Interviewer: The target is a T9SS type A sorting domain-containing protein from Lewinella sp. W8, possibly just one domain of it: MTVREGVAANGSAGSLNLNFGDLAITEAINGLEQNTPNPVAETTRIAYTLAAAGQVTLNVQDIQGRTVLVRELEGAAGRNVIELNVSELGGAAGVLSYTITAGDFTATKKMVVVR

The starting design is a 71-residue minibinder: DSRAAFAAAWANANIMTEEDFNWEEMSIEEIRRVIRMLDRMIADTEYKEFKRGKRNLRKIFRRQLKLKLAQ

Computed backbone of the complex, before any changes:
Amino acid sequence: MTVREGVAANGSAGSLNLNFGDLAITEAINGLEQNTPNPVAETTRIAYTLAAAGQVTLNVQDIQGRTVLVRELEGAAGRNVIELNVSELGGAAGVLSYTITAGDFTATKKMVVVR
Amino acid sequence: DSRAAFAAAWANANIMTEEDFNWEEMSIEEIRRVIRMLDRMIADTEYKEFKRGKRNLRKIFRRQLKLKLAQ
């Protein structure tokens, strides 16, 4: 059994530990965490995890799907953290979504911006 | 009716729960401010499908307000 086929991936970042008898396997898997703090008034942190280093796009959208912020980043294998200031959102507030894209990996979560 | 189908898909996708928020760091006034913001957003929303998600969030924040006031 391969880890990818026998294990359902969730949206959580981190390492996957599997024990098959005396075999332990630790490997970073792609994931996106909920921003902290949420709701956000000034700044928040968005953490994501990559199985492999590469180019990352952060896209923040309003409820109509209109992009309010795009950031291009380089991500390391393992856990990465983005600091986001709500001033970068051009006055957008309420329920927004943020999407991380890295190669074939994409994940989306929602956040509440107070203003 | 494609409008209704879109709204239902949006309402069911990425539903937020109480675990998605950092309650320990929120003051009572901050929670009240979020509730007032949600009240305005609900009042301004024409389509019922988009209101449901906002009402769910308001319920979560009202519950947490009650818990904080009981402290």
């Amino acid at each position: 059994m391969t880890v990818r086929e026998g294990v359902a991936a969730n949206g959580s970042a981190g390492s996957l530990n599997l024990n098959f008898g005396d075999l332990a396997i630790t490997e970073a898997i792609n994931g996106l965490e909920q921003n902290t703090p949420n709701p956000v008034a000034e700044t928040t942190r968005i953490a994501y995890t990559l199985a492999a280093a590469g180019q990352v796009t952060l896209n923040v959208q309003d409820i109509q799907g209109r992009t309010v912020l795009v950031r291009e980043l380089e991500g390391a294998a393992g856990r990465n953290v983005i600091e986001l200031n709500v001033s970068e959102l051009g006055g957008a507030a309420g329920v927004l979504s943020y999407t991380i894209t890295a190669g074939d990996f994409t994940a989306t979560k929602k956040m509440v911006v107070v203003r | 009716d494609s409008r209704a189908a879109f709204a239902a898909a949006w309402a069911n996708a990425n539903i937020m729960t109480e675990e998605d928020f950092n309650w320990e760091e929120m003051s009572i006034e901050e929670i009240r401010r979020v509730i007032r913001m949600l009240d305005r957003m609900i009042a301004d929303t024409e389509y019922k499908e988009f209101k449901r998600g906002k009402r769910n969030l308001r319920k979560i924040f009202r519950r947490q307000l009650k818990l904080k006031l009981a402290q």

Where do they meet?

Designer: The binder's first helix and the following loop lie against target I63, K110 and V112. That loop continues past target Q34, N38 and P39. Helix 2 covers target G94 and V114, and helix 3 also reaches P39. All structures and binding effects here are computed rather than measured, and may be mistaken.

Interviewer: The first trial is E30L, in helix 2. What happens?

Designer: It is predicted to bind better, and becomes the working design. Glutamate has no steady contact, whereas leucine grazes target V114, and binder V34 now packs there too. A nonpolar neighbor probably suits that valine, even though binder A13 and N22 lose hydrogen bonds.

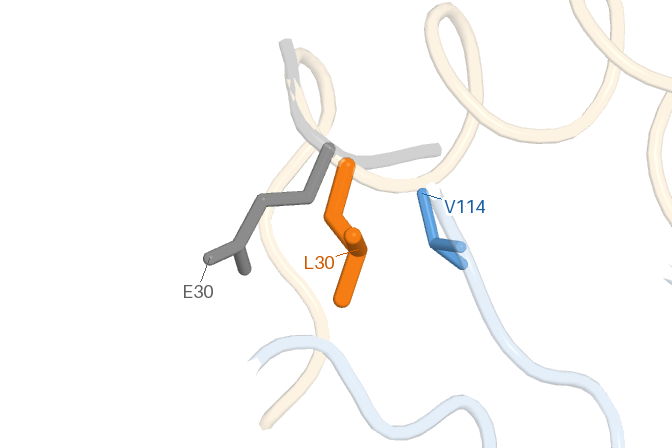
E30L beside target V114, with the old side chain gray, the new one orange and the target blue. Throughout, dashed lines are the polar contacts of just the one model drawn; the text follows the consensus of the predictions, so the two can differ.

Interviewer: What about M37L, in the same helix?

Designer: Predicted affinity is far lower, so methionine stays. It lies across target G94, V113 and V114, while the leucine variant has no reliable placement on the target. Both are hydrophobic, so the longer, unbranched shape of methionine may be what fits.

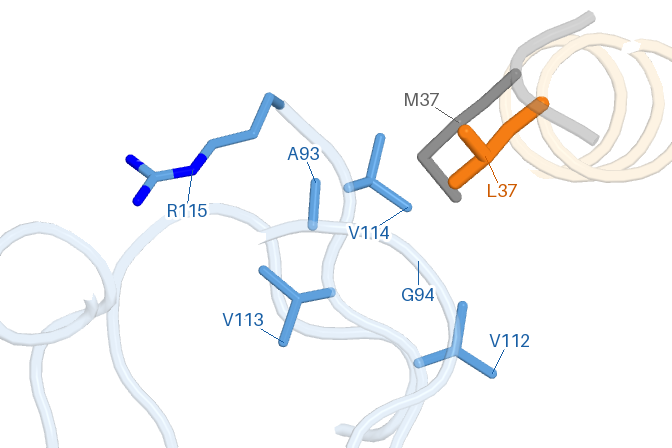
M37L with target G94 and V112 through R115.

Interviewer: And M26W, in the loop before helix 2?

Designer: That comes out far behind in the prediction and is dropped. Methionine rests on target P39; with tryptophan, the binding arrangement becomes uncertain. A large, rigid ring may be too much for a space that a flexible chain can fill.

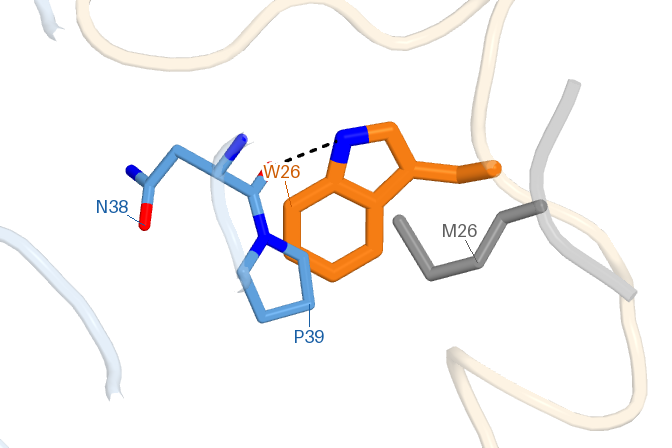
M26W near target N38 and P39.

Interviewer: How does R33Q fare in helix 2?

Designer: It is computed to be unfavorable, and arginine remains. Both side chains pack on target V114, but only arginine hydrogen-bonds to the backbone of target R115. Binder V34 also loses V114. Arginine's reach may help seat this stretch of helix.

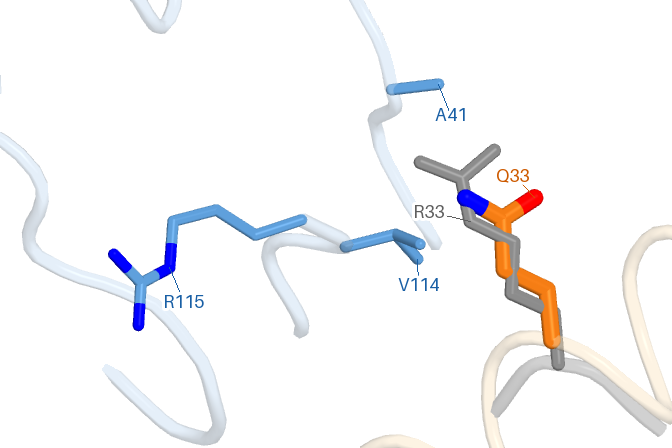
R33Q with target A41, V114 and R115.

Interviewer: What does W10Y do in helix 1?

Designer: Predicted affinity is about the same, so the working design is unchanged. Tryptophan packs on target I63 and K110, while tyrosine makes no lasting contact and binder F50 picks up target Q64. The tryptophan seems to add little in this setting.

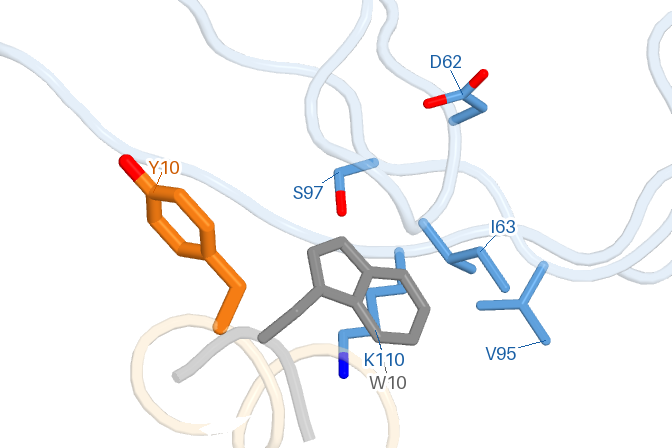
W10Y facing target I63, V95 and K110.

Interviewer: What about E25P in the loop together with L30F?

Designer: The pair is predicted to bind worse, and neither is kept. Binder position 25 has no steady contact before or after. Phenylalanine at 30 packs on target P39 and V114, more than leucine does. Proline could constrain the loop, or the ring could crowd its neighbors, but this trial can't separate the two.

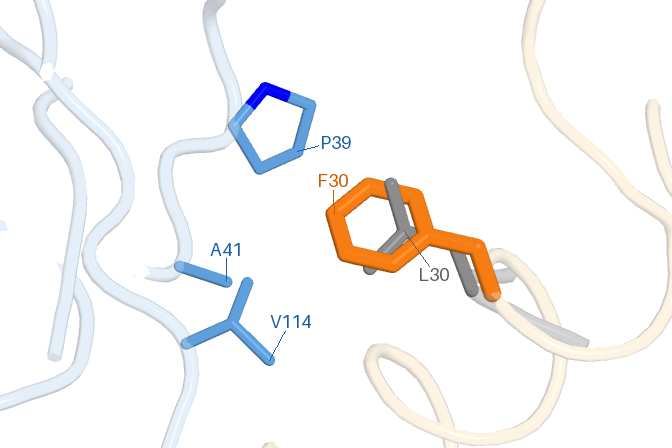
L30F with target P39, A41 and V114.

Interviewer: Back at position 10, how does W10Q do?

Designer: It comes out ahead in the prediction and joins the working design. Tryptophan's packing on target I63 and K110 disappears, and glutamine forms nothing steady in its place. The contacts don't explain the gain.

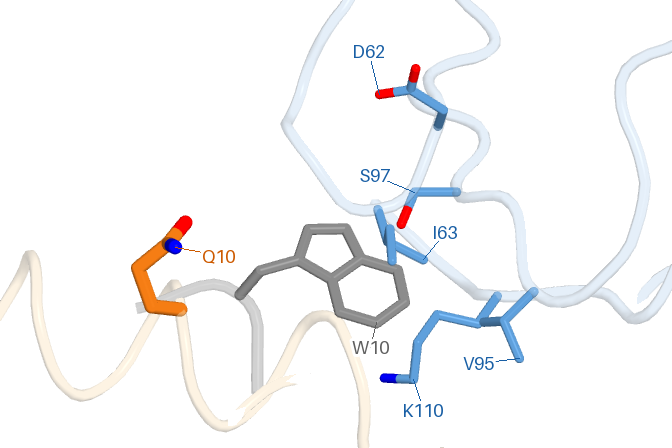
W10Q near target I63, V95 and K110.

Interviewer: What comes of M16L in the loop with R40E in helix 2?

Designer: The prediction is essentially level, so both are left out. Methionine touches target V95, K110 and V112, while leucine keeps only K110. Position 40 brushes target R115 with either charge. Binder D20 and N22 gain contacts along the target's Q34 to N38 loop, but binder I15 loses its backbone hydrogen bond to K110 and V34 leaves target V114. These changes may cancel.

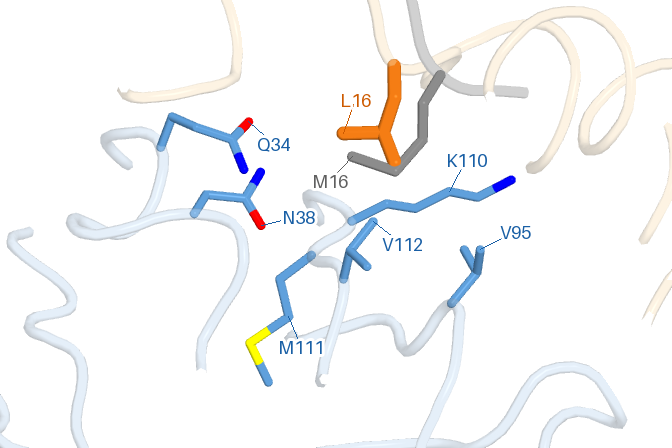
M16L with target V95, K110, M111 and V112.

Interviewer: And M37R?

Designer: It is predicted to bind far worse and is discarded. The binder adopts a different pose, with arginine packing on target I25 and forming a salt bridge with target E27. A charge probably suits methionine's nonpolar patch at G94, V113 and V114 poorly. Since leucine also fares badly, both shape and chemistry seem to matter.

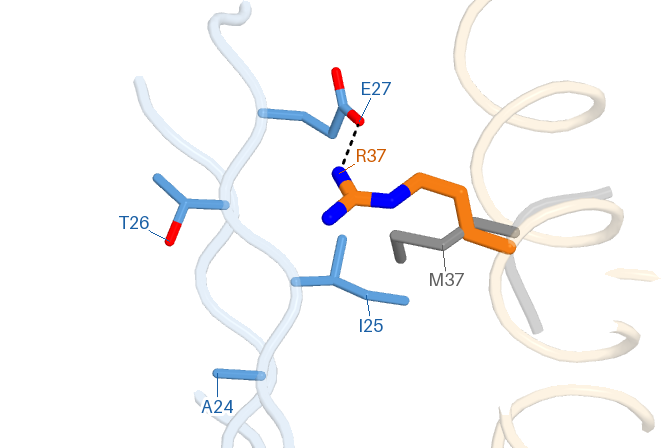
M37R with target A24 through E27, the old binder laid onto the new pose.

Interviewer: What happens with R40L?

Designer: Predicted affinity is lower, and R40 stays. Arginine only skims target R115, and leucine has no steady partner. Elsewhere, binder I15 loses its hydrogen bond to target K110, and binder F50 comes off target I63. The cost may be indirect, as the local contact explains little.

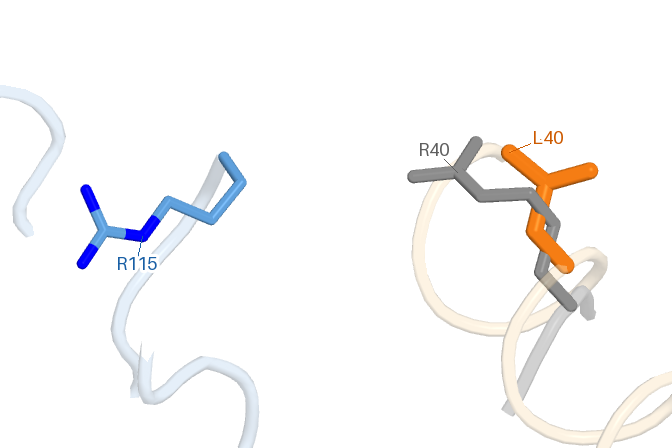
R40L beside target R115.

Interviewer: Moving to helix 3, what does G53E do?

Designer: This mutation is computed to be favorable and is carried forward. Glycine has no steady contact, but glutamate packs against target K110 and forms a salt bridge with it. That charge pairing is a likely reason, and replacing glycine may also steady the helix. In the loop, binder D20 gains target Q34 and N22 gains P37 and a backbone hydrogen bond with N38, while I15 loses its bond to K110 and F21 leaves P39.

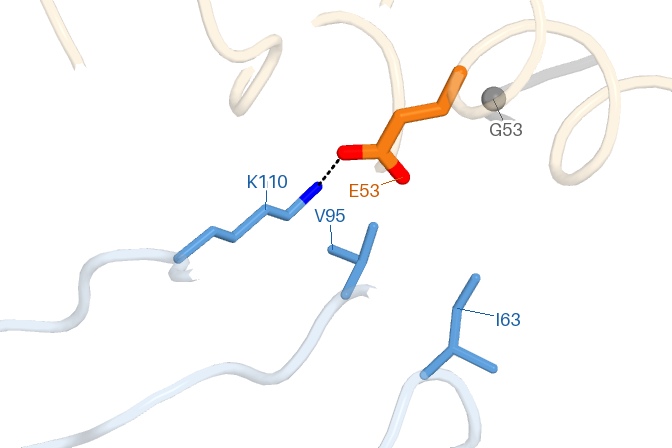
G53E with target I63, V95 and K110.

Interviewer: And F61W, further along that helix?

Designer: The variant falls far behind in the prediction, so phenylalanine stays. F61 packs on target P39, but with tryptophan no dependable complex emerges. This echoes M26W against the same proline and suggests that space there is tight.

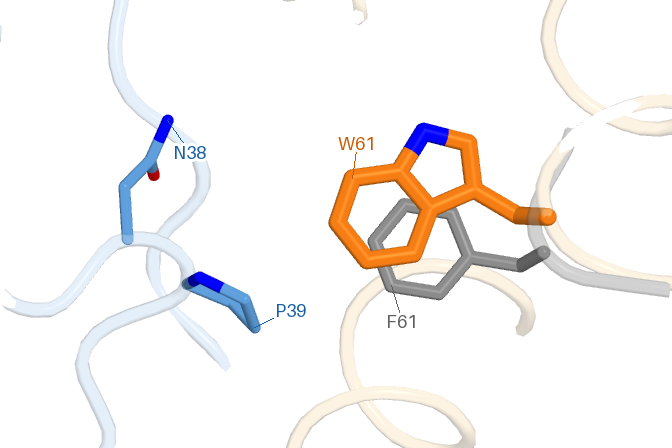
F61W near target N38 and P39, the variant laid onto the earlier design's pose.

Interviewer: How does R33E compare with the working design?

Designer: It is predicted to bind worse and isn't adopted. Like arginine, glutamate packs on target V114. Binder M16 gains target M111, but V34 loses V114, just as with glutamine. Arginine has no hydrogen bond to target R115 in this working design, so support for the neighboring packing is the more consistent explanation.

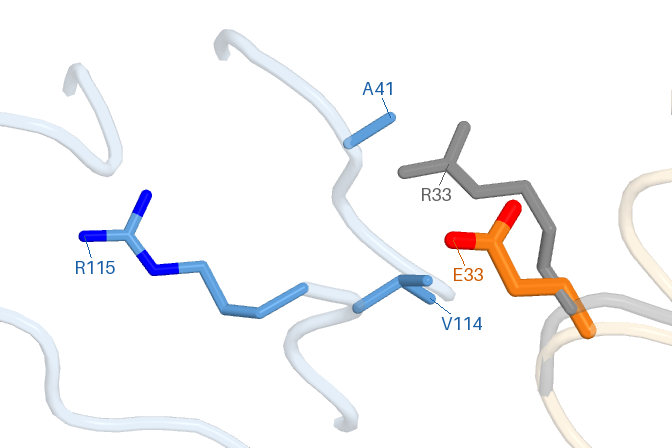
R33E with target A41, V114 and R115.

Interviewer: What about F50Y, in helix 3?

Designer: Predicted affinity hardly moves, and F50 is retained. Either ring packs on target I63, and the added hydroxyl finds no partner on the target.

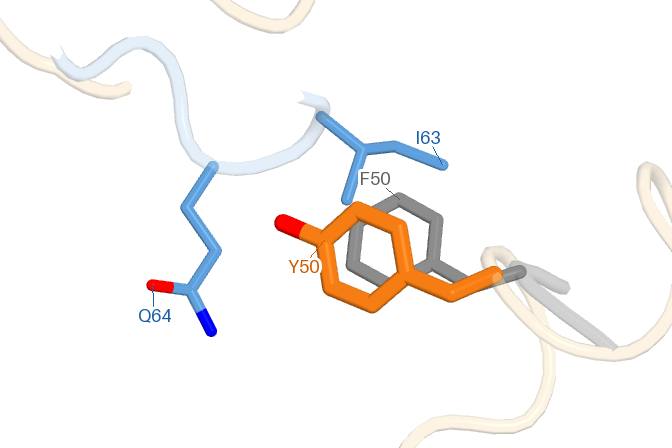
F50Y beside target I63 and Q64.

Interviewer: And K54F, one turn along?

Designer: It is predicted to bind better and enters the working design. Lysine just brushes target I63, whereas phenylalanine packs on both I63 and V95, plausibly a better cover for those hydrophobic side chains. Binder F50 gains target Q64, and E46 makes a backbone hydrogen bond to it. Binder R33 loses its packing on target V114, and E53 its packing on K110.

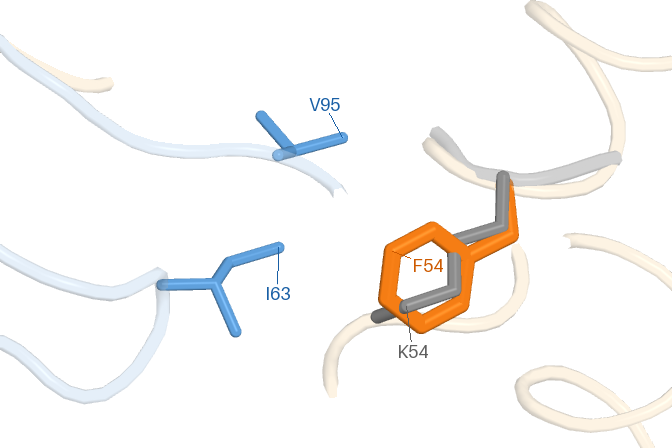
K54F with target I63 and V95.

Interviewer: What happens if Q10W restores the original residue?

Designer: That comes out behind in the prediction, so glutamine stays. It has no steady contact, while tryptophan packs on target I63, V95, S97 and K110, with a backbone hydrogen bond to K110. Binder F6 and A13 gain contacts too. However, binder M37 loses target V113, E46 loses its bond to Q64, and Y47 leaves I63. Fitting the ring in may come at the other helices' expense.

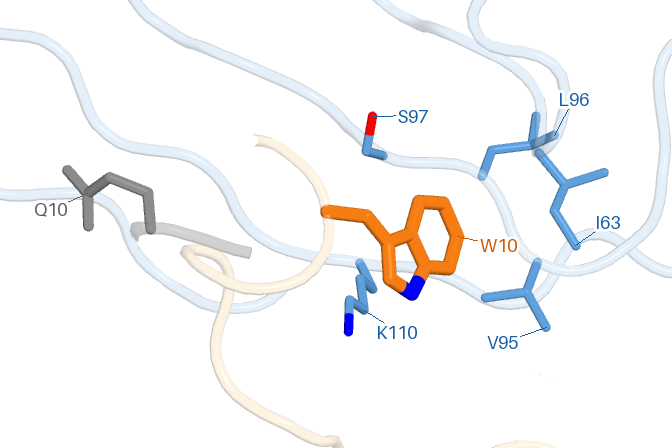
Q10W with target I63, V95, L96, S97 and K110, the old binder laid onto the new pose.

Interviewer: And Q10W together with F50L?

Designer: Predicted affinity is higher, and both are carried forward. In place of the detached glutamine, tryptophan spans target Q61 to I63, V95 to S97 and K110, with the backbone hydrogen bond to K110. F50 packs on target I63 and Q64, whereas leucine only grazes I63. Binder F6 gains target Q64 and G65, and A13 hydrogen-bonds to K110, though E46 and Y47 again lose their contacts.

Only F50L separates this from the previous trial, so the smaller residue may let tryptophan settle. Its effect without tryptophan is unknown.

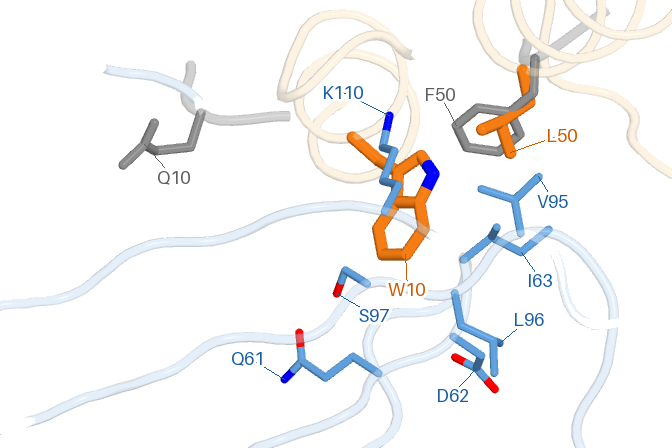
Q10W and F50L with target Q61 through I63, V95 through S97 and K110, the old binder laid onto the new pose.

Interviewer: What does D20Y do in the loop?

Designer: It is computed to be unfavorable, and aspartate stays. Both residues pack on target Q34 and make a backbone hydrogen bond to N38. Binder F6, A9 and A13 gain contacts, but W10 loses target D62, and N14 loses T108 and K110. The ring may shift the loop and helix 1, although the local contacts don't show why.

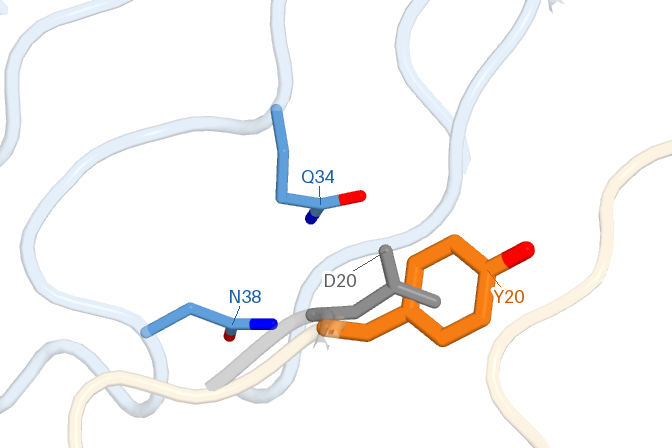
D20Y beside target Q34 and N38.

Interviewer: Which design is best overall?

Designer: The working design after Q10W with F50L. It is predicted to bind far better than the start, with a confidently modelled interface. Its net mutations are E30L, F50L, G53E and K54F, giving this sequence: DSRAAFAAAWANANIMTEEDFNWEEMSIELIRRVIRMLDRMIADTEYKELKREFRNLRKIFRRQLKLKLAQ

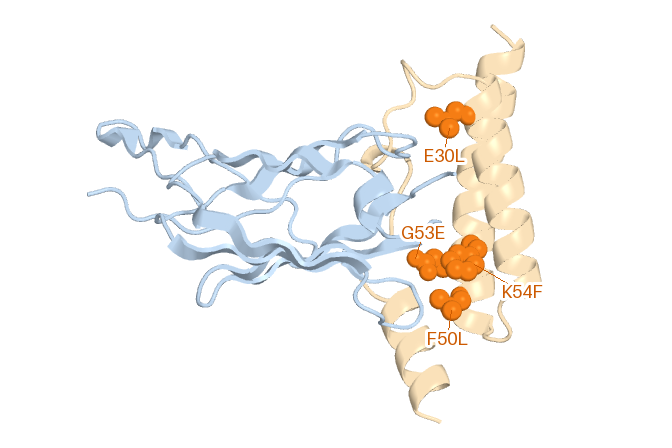
The whole final complex, with the target pale blue, the binder pale orange and side chains that differ from the start as orange spheres.

Interviewer: So what does this target want from a binder?

Designer: The predictions favor hydrophobic cover for target I63 and V95, supplied by binder F54 and W10, with the tryptophan paying off when position 50 is leucine rather than phenylalanine. They favor an acidic residue at binder 53, paired with target K110. Around target G94, V113 and V114, they favor a flexible methionine at binder 37, supported by nonpolar L30 and V34, with arginine kept at 33 and 40. Binder M26 and F61 suit target P39. The binder's loop completes the modelled interface, with M16 and F21 on target V112, and D20 and N22 hydrogen-bonding to N38.

They argue against tryptophan at binder 26 or 61, leucine or arginine at 37, and tyrosine at 20. They also caution against judging a side chain by its own contacts alone, since a large ring can touch more of the target while the rest of the binder fits less well.